# Fitting an antibody to a ribonuclease P protein

A proline in a surface loop sits among side chains from both antibody chains at this site on the ribonuclease P protein component of Synechococcus sp. Nearby lie a lysine-bearing loop and a helix rich in acidic residues. Every structure and binding outcome here is computed rather than measured.

Target sequence: MALPRCHRLRQRDRFPALYRGGRKLSTPSLLLRWLPQAEIESVNESRFAIVISLKVHKRAVRRNRLRRRLQAALLRLRDRLRPGFDGLLTVKPGLDLDTSTSQFLQELEDLLTRAEIIHGRQ

Starting antibody Fv: VH: EVQLVQSGAEVKKPGESLKISCKGSGYNFTDYSIGWVRQMPGKGLEWMGYILMLTGLARYSEKFKVQVTISADKSISTAYLQWSSLKASDTAMYYCARGGETRGGYNILDVWGQGTLVTVSS VL: DIVMTQTPLSLSVTPGQPASISCRSSQSLVEDDGTNELHWYLQKPGQSPQLLIYEASNRFSGVPDRFSGSGSGTDFTLKISRVEAEDVGVYYCMQQYSTLYTFGQGTKVEIK

Numbering is sequential along each chain. Antibody residues are marked heavy or light, and unmarked residues belong to the target. Each variant is built on, and compared with, the best design so far.

## 1. Heavy Y50F

Q: What does heavy Y50F do in CDR-H2?

A: Predicted affinity falls. Phenylalanine still rests on the target's loop proline, P28, but lacks the hydroxyl that hydrogen-bonds to S29 and E107. Those bonds probably account for the difference.

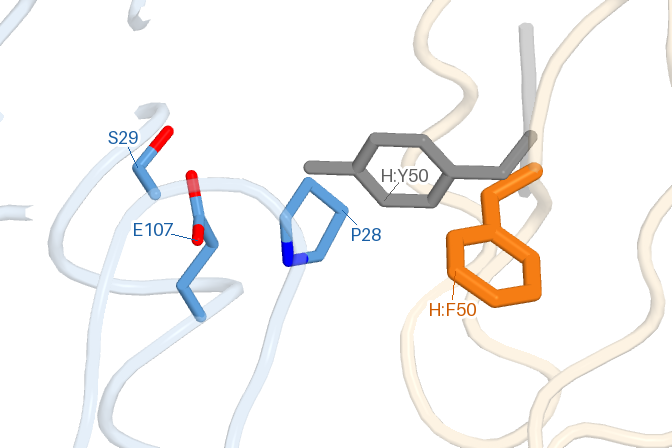
Heavy Y50F beside P28, S29 and E107, with the old side chain gray, the new one orange and target residues blue. Only one of the repeated predictions is pictured each time, with dashes for its possible hydrogen bonds; the text counts only contacts that most of the models share.

## 2. Heavy L52V/light Y97R

Q: How does heavy L52V/light Y97R fare?

A: It comes out far behind in the prediction, with no reliable pose. The leucine lies against T27, E107 and D110, while the tyrosine touches P93 and hydrogen-bonds to K55. Valine may be too short, or arginine may repel K55.

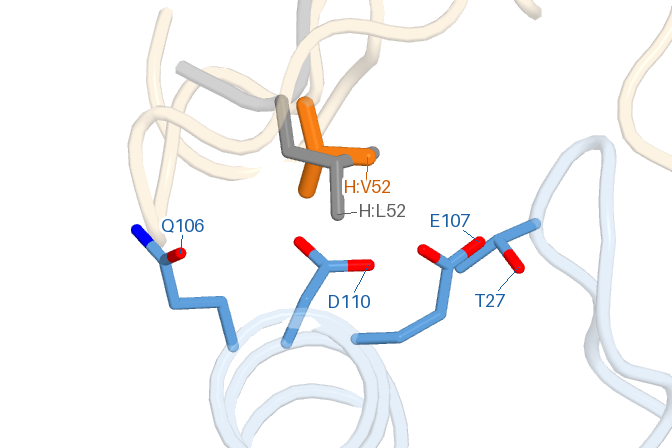
Heavy L52V laid onto the earlier pose, near T27, Q106, E107 and D110.

## 3. Heavy Y50E/R59K

Q: What follows from heavy Y50E/R59K?

A: Predicted affinity falls sharply, and the antibody's placement becomes uncertain. Both original residues bond to S29 and E107, with the arginine forming a salt bridge to the latter. Glutamate plausibly repels E107, and lysine offers fewer hydrogen bonds than arginine.

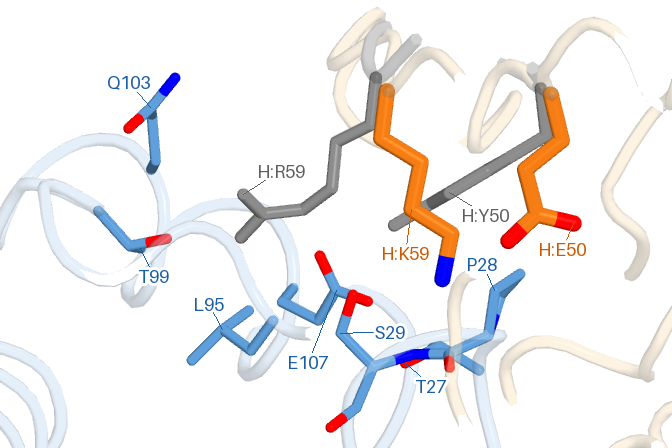
Heavy Y50E/R59K laid onto the earlier pose, around P28, S29, T99 and E107.

## 4. Heavy G104S/light T99V

Q: What about heavy G104S/light T99V, one substitution in each CDR3?

A: Predicted affinity rises, and both are carried forward. Light V99 gives up threonine's hydrogen bonds to the G94 and L95 backbone, but packs against both residues and keeps its backbone bond to P93. Heavy position 104 only grazes K24 before and after.

Elsewhere, light E31 and light E37 gain salt bridges to K92 and heavy G105 bonds to S26, while heavy Y106 leaves K24. This rearrangement may explain the gain, though neither substitution can be credited alone.

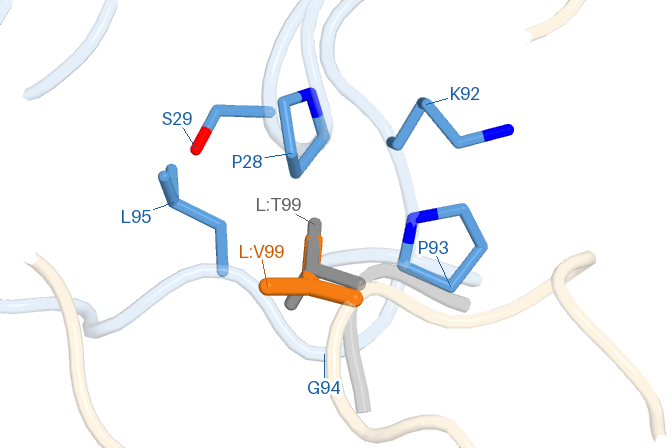
Light T99V among P28, S29 and the stretch from K92 to L95.

## 5. Heavy T55S/light Y97R

Q: Where does heavy T55S/light Y97R land?

A: Far behind in the prediction, without a dependable pose. Serine lacks the methyl of a threonine that contacts Q106 and E109. Light Y97R, shared with variant 2, again puts positive charge near K55, making it a suspect, though it is not tested alone.

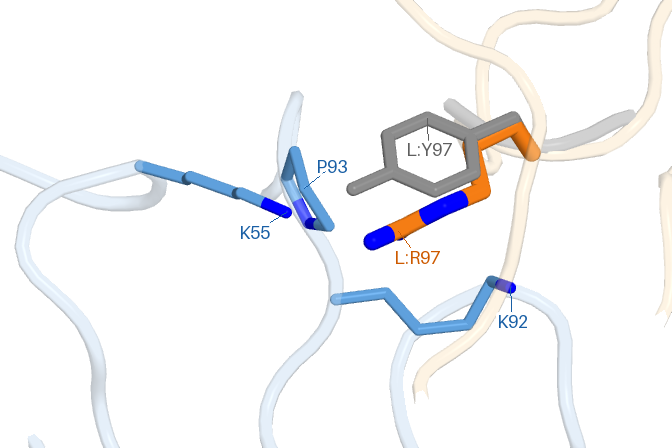
Light Y97R laid onto the earlier pose, beside K55, K92 and P93.

## 6. Heavy L57N

Q: How does the helix respond to heavy L57N?

A: The substitution is computed to be strongly unfavorable, and no clear pose emerges. Leucine lies across Q103, Q106 and E107. Asparagine is similar in size, but may bury a polar amide without suitable partners.

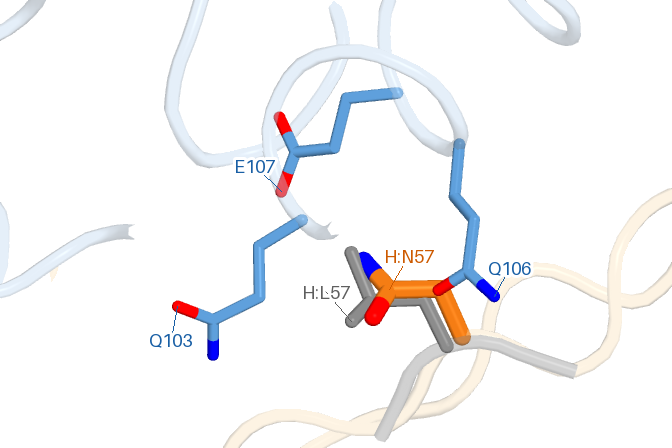
Heavy L57N facing Q103, Q106 and E107.

## 7. Heavy L54Y

Q: What does an aromatic ring bring in heavy L54Y?

A: Predicted affinity is lower. Tyrosine keeps leucine's contact with T113, reaches E109 and bonds to the R121 backbone. However, heavy G105 loses a bond to S26 and light E31 its bridge to K92, which may outweigh the additions.

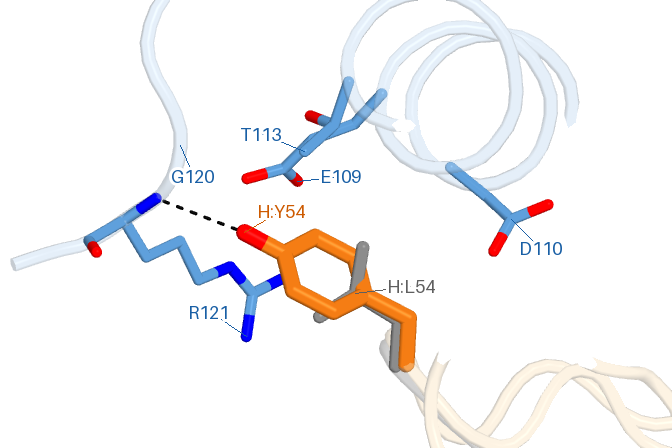
Heavy L54Y with E109, D110, T113, G120 and R121.

## 8. Heavy T55H/N107L

Q: What happens with heavy T55H/N107L?

A: Predicted affinity drops steeply, leaving no trustworthy pose. Histidine may crowd threonine's place against Q106 and E109, while leucine replaces an asparagine whose backbone bonds to S26. Their effects cannot be separated.

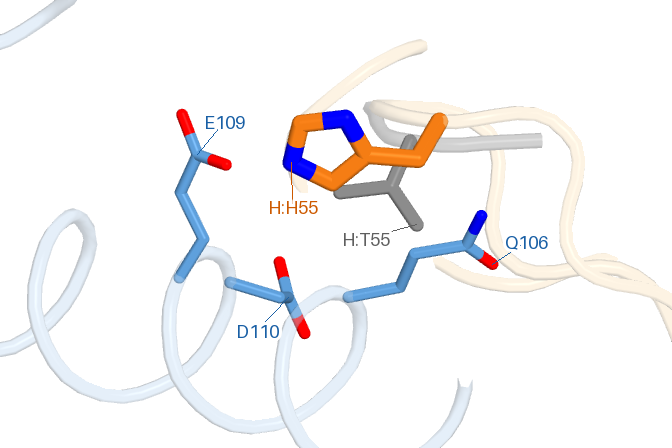
Heavy T55H next to Q106, E109 and D110.

## 9. Heavy L57G/N107A

Q: How do the smaller residues of heavy L57G/N107A compare?

A: They come out behind in the prediction. Glycine surrenders leucine's helix packing and merely brushes Q106, while alanine preserves the backbone bond to S26. The lost packing may matter, as may the bonds to K92 that light E31 and light Y97 lose.

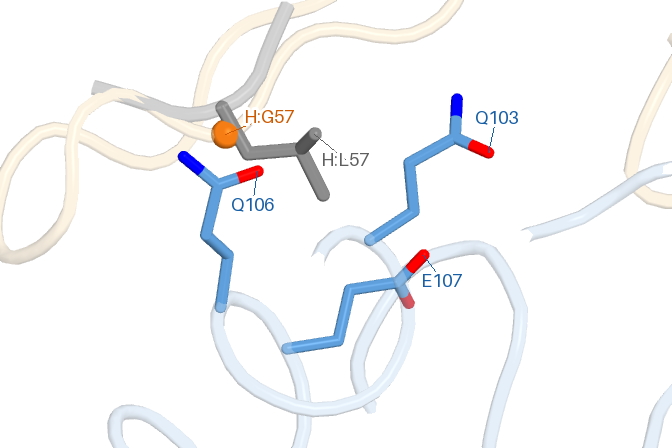
Heavy L57G opposite Q103, Q106 and E107.

## 10. Heavy L57N/light Y101L

Q: What does the pair heavy L57N/light Y101L do?

A: Predicted affinity is much lower, and the pose is unresolved. Light Y101 only skims P28 beforehand. Heavy L57N has a similar outcome alone, so it could be explanation enough.

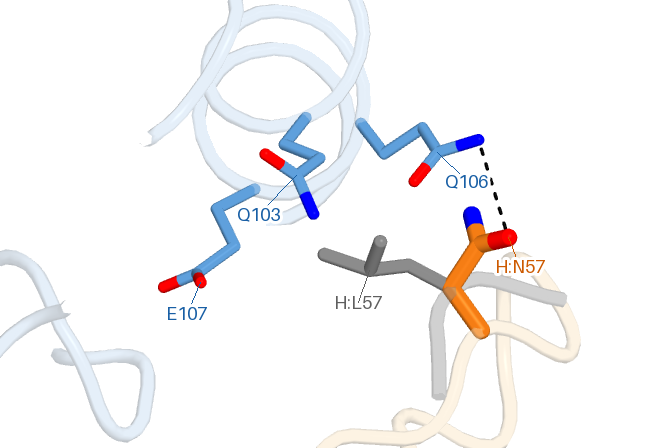
Heavy L57N alongside Q103, Q106 and E107.

## 11. Heavy T55R

Q: What comes of adding a charge with heavy T55R?

A: It is computed to be highly unfavorable. Arginine retains the packing on Q106 and E109 and adds a salt bridge to E109, but also approaches the target's R80 and R121. Repulsion or bulk likely costs more than the bridge returns.

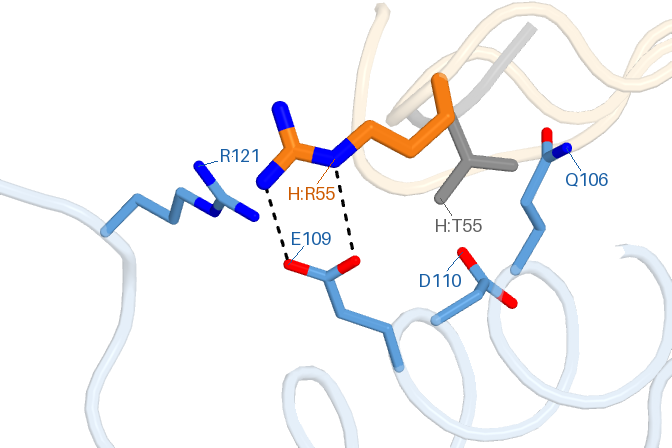
Heavy T55R amid Q106, E109, D110 and R121.

## 12. Heavy G56M/G105D

Q: What if two glycines gain side chains, in heavy G56M/G105D?

A: The variant falls far behind in the prediction and cannot be placed with confidence. Heavy G56 hardly meets Q106, whereas heavy G105 bonds to S26 through its backbone. Either position may need glycine's small size or flexibility.

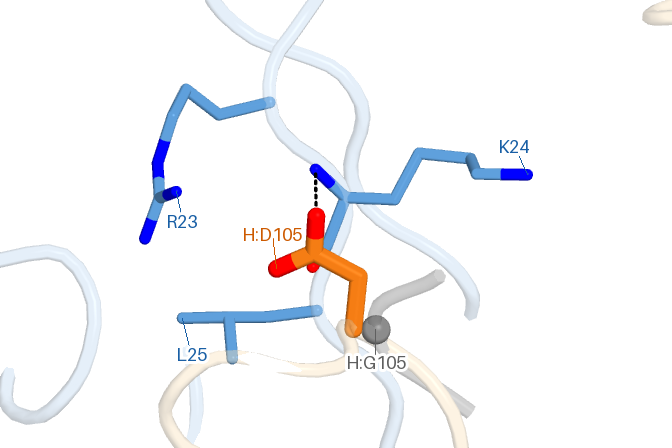
Heavy G105D near R23, K24 and L25.

## 13. Heavy Y50V

Q: How does heavy Y50V turn out?

A: Predicted affinity falls. Valine still touches P28, but the hydrogen bond to E107 disappears, as do the light chain's salt bridges to K92. As with phenylalanine, nonpolar contact alone seems insufficient.

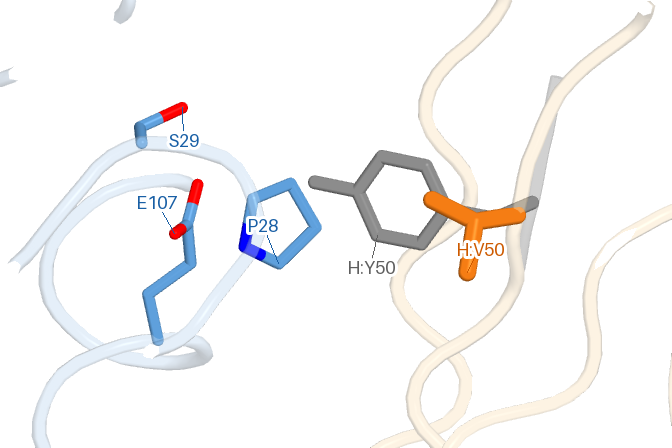
Heavy Y50V beside P28, S29 and E107.

## 14. Heavy L109F

Q: What is the effect of heavy L109F in CDR-H3?

A: Predicted affinity is far lower, although neither side chain steadily contacts the target. Heavy Y50 loses its bond to E107, and the K92 salt bridges vanish. The larger ring may shift the antibody's loops from within.

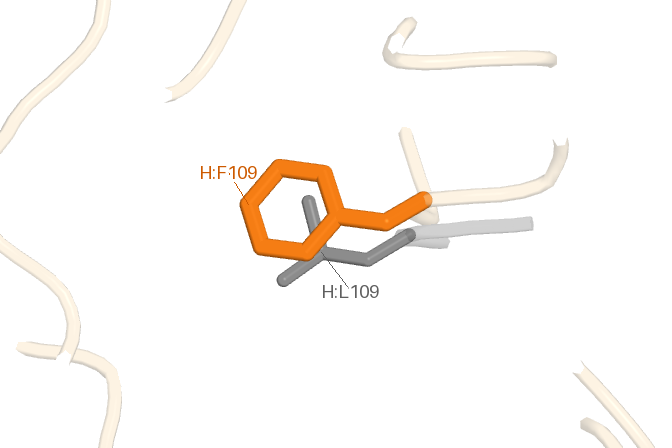
Heavy L109F, with no target residue close enough to draw.

## 15. Heavy D31R

Q: What does reversing a CDR-H1 charge with heavy D31R do?

A: Predicted affinity rises, and the substitution is kept. Aspartate scarcely reaches R114, whereas arginine packs against it, and heavy T55 regains a backbone bond to Q106. Arginines can stack despite their like charges, but the contacts do not fully explain this result.

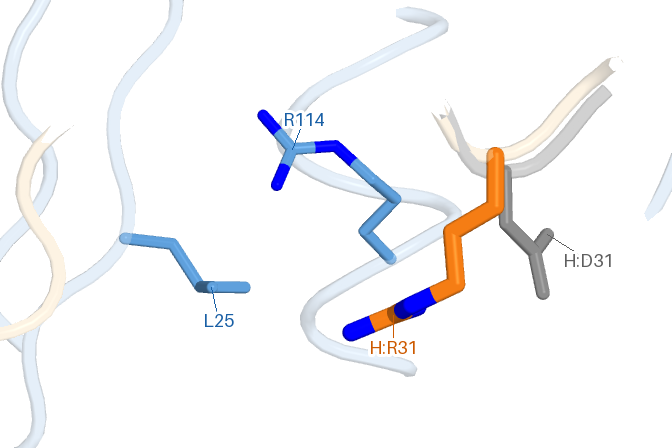
Heavy D31R with L25 and R114.

## 16. Heavy L57G/N107V

Q: Where does heavy L57G/N107V land?

A: It comes out ahead in the prediction, and both substitutions stay. Glycine again gives up helix packing. Valine loses asparagine's backbone bond to S26, but extends its packing from P28 to S26 and T27.

Valine's branched shape suits an extended strand, and the contrast with alanine in variant 9 points to it as the likely contributor. That comparison is imperfect, because heavy D31R is now present too.

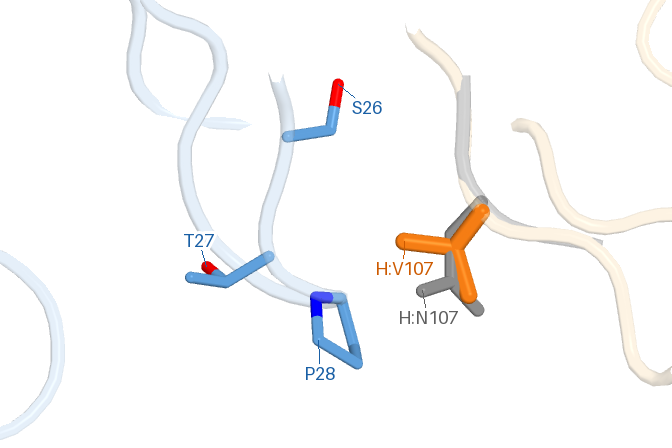
Heavy N107V along S26, T27 and P28.

## 17. Heavy L52Y

Q: How does heavy L52Y fare?

A: Predicted affinity falls a long way. Tyrosine keeps leucine's contacts with T27 and E107, adds P28 and hydrogen-bonds to D110. Yet heavy L54 leaves T113, and heavy T55 loses its Q106 bond and E109 contact, suggesting that the ring displaces its neighbors.

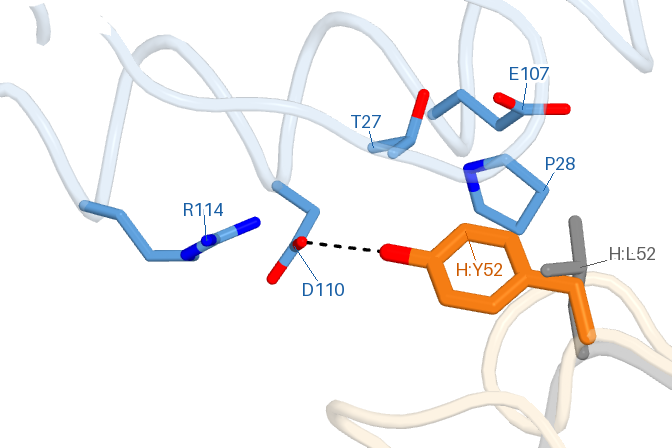
Heavy L52Y near T27, P28, E107, D110 and R114, with the old binder laid onto the new pose.

## The resulting design

Variant 16 is the best overall, with predicted affinity far higher than at the start and a confidently modelled interface. It carries heavy D31R/L57G/G104S/N107V and light T99V.

Final sequence: VH: EVQLVQSGAEVKKPGESLKISCKGSGYNFTRYSIGWVRQMPGKGLEWMGYILMLTGGARYSEKFKVQVTISADKSISTAYLQWSSLKASDTAMYYCARGGETRSGYVILDVWGQGTLVTVSS VL: DIVMTQTPLSLSVTPGQPASISCRSSQSLVEDDGTNELHWYLQKPGQSPQLLIYEASNRFSGVPDRFSGSGSGTDFTLKISRVEAEDVGVYYCMQQYSVLYTFGQGTKVEIK

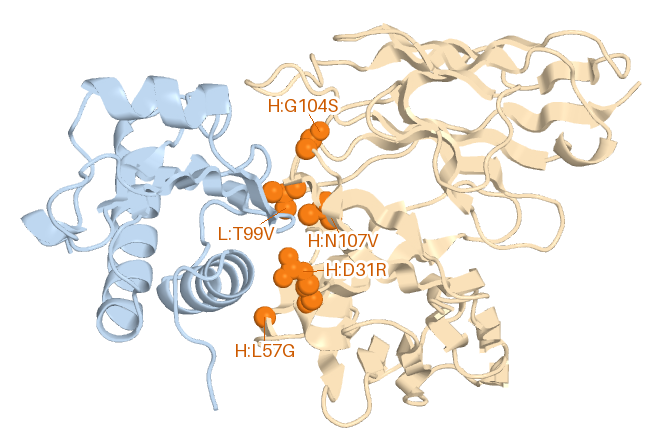
The whole final complex, with the target pale blue, the binder pale orange and side chains that differ from the start as orange spheres.

## What this target wants

Around P28, S29 and E107, the predictions favor packing combined with polar bonds, supplied by heavy Y50's ring and hydroxyl and by heavy R59. Along the helix they prefer the moderately sized heavy L52, L54 and T55, with heavy R31 against R114. Heavy position 57 accepts leucine, or glycine when paired with heavy V107, but disfavors asparagine.

Near S26, the favored design uses heavy G105's backbone and heavy V107's compact, nonpolar side chain. At the K92 loop it uses acidic light E31 and E37, aromatic light Y97 and nonpolar light V99.

The predictions argue against bulky replacements at heavy positions 52, 54, 55 and 109, and more tentatively against arginine at light position 97. A new hydrogen bond or salt bridge is not enough to raise predicted affinity here, so each addition has to be weighed against the contacts it displaces.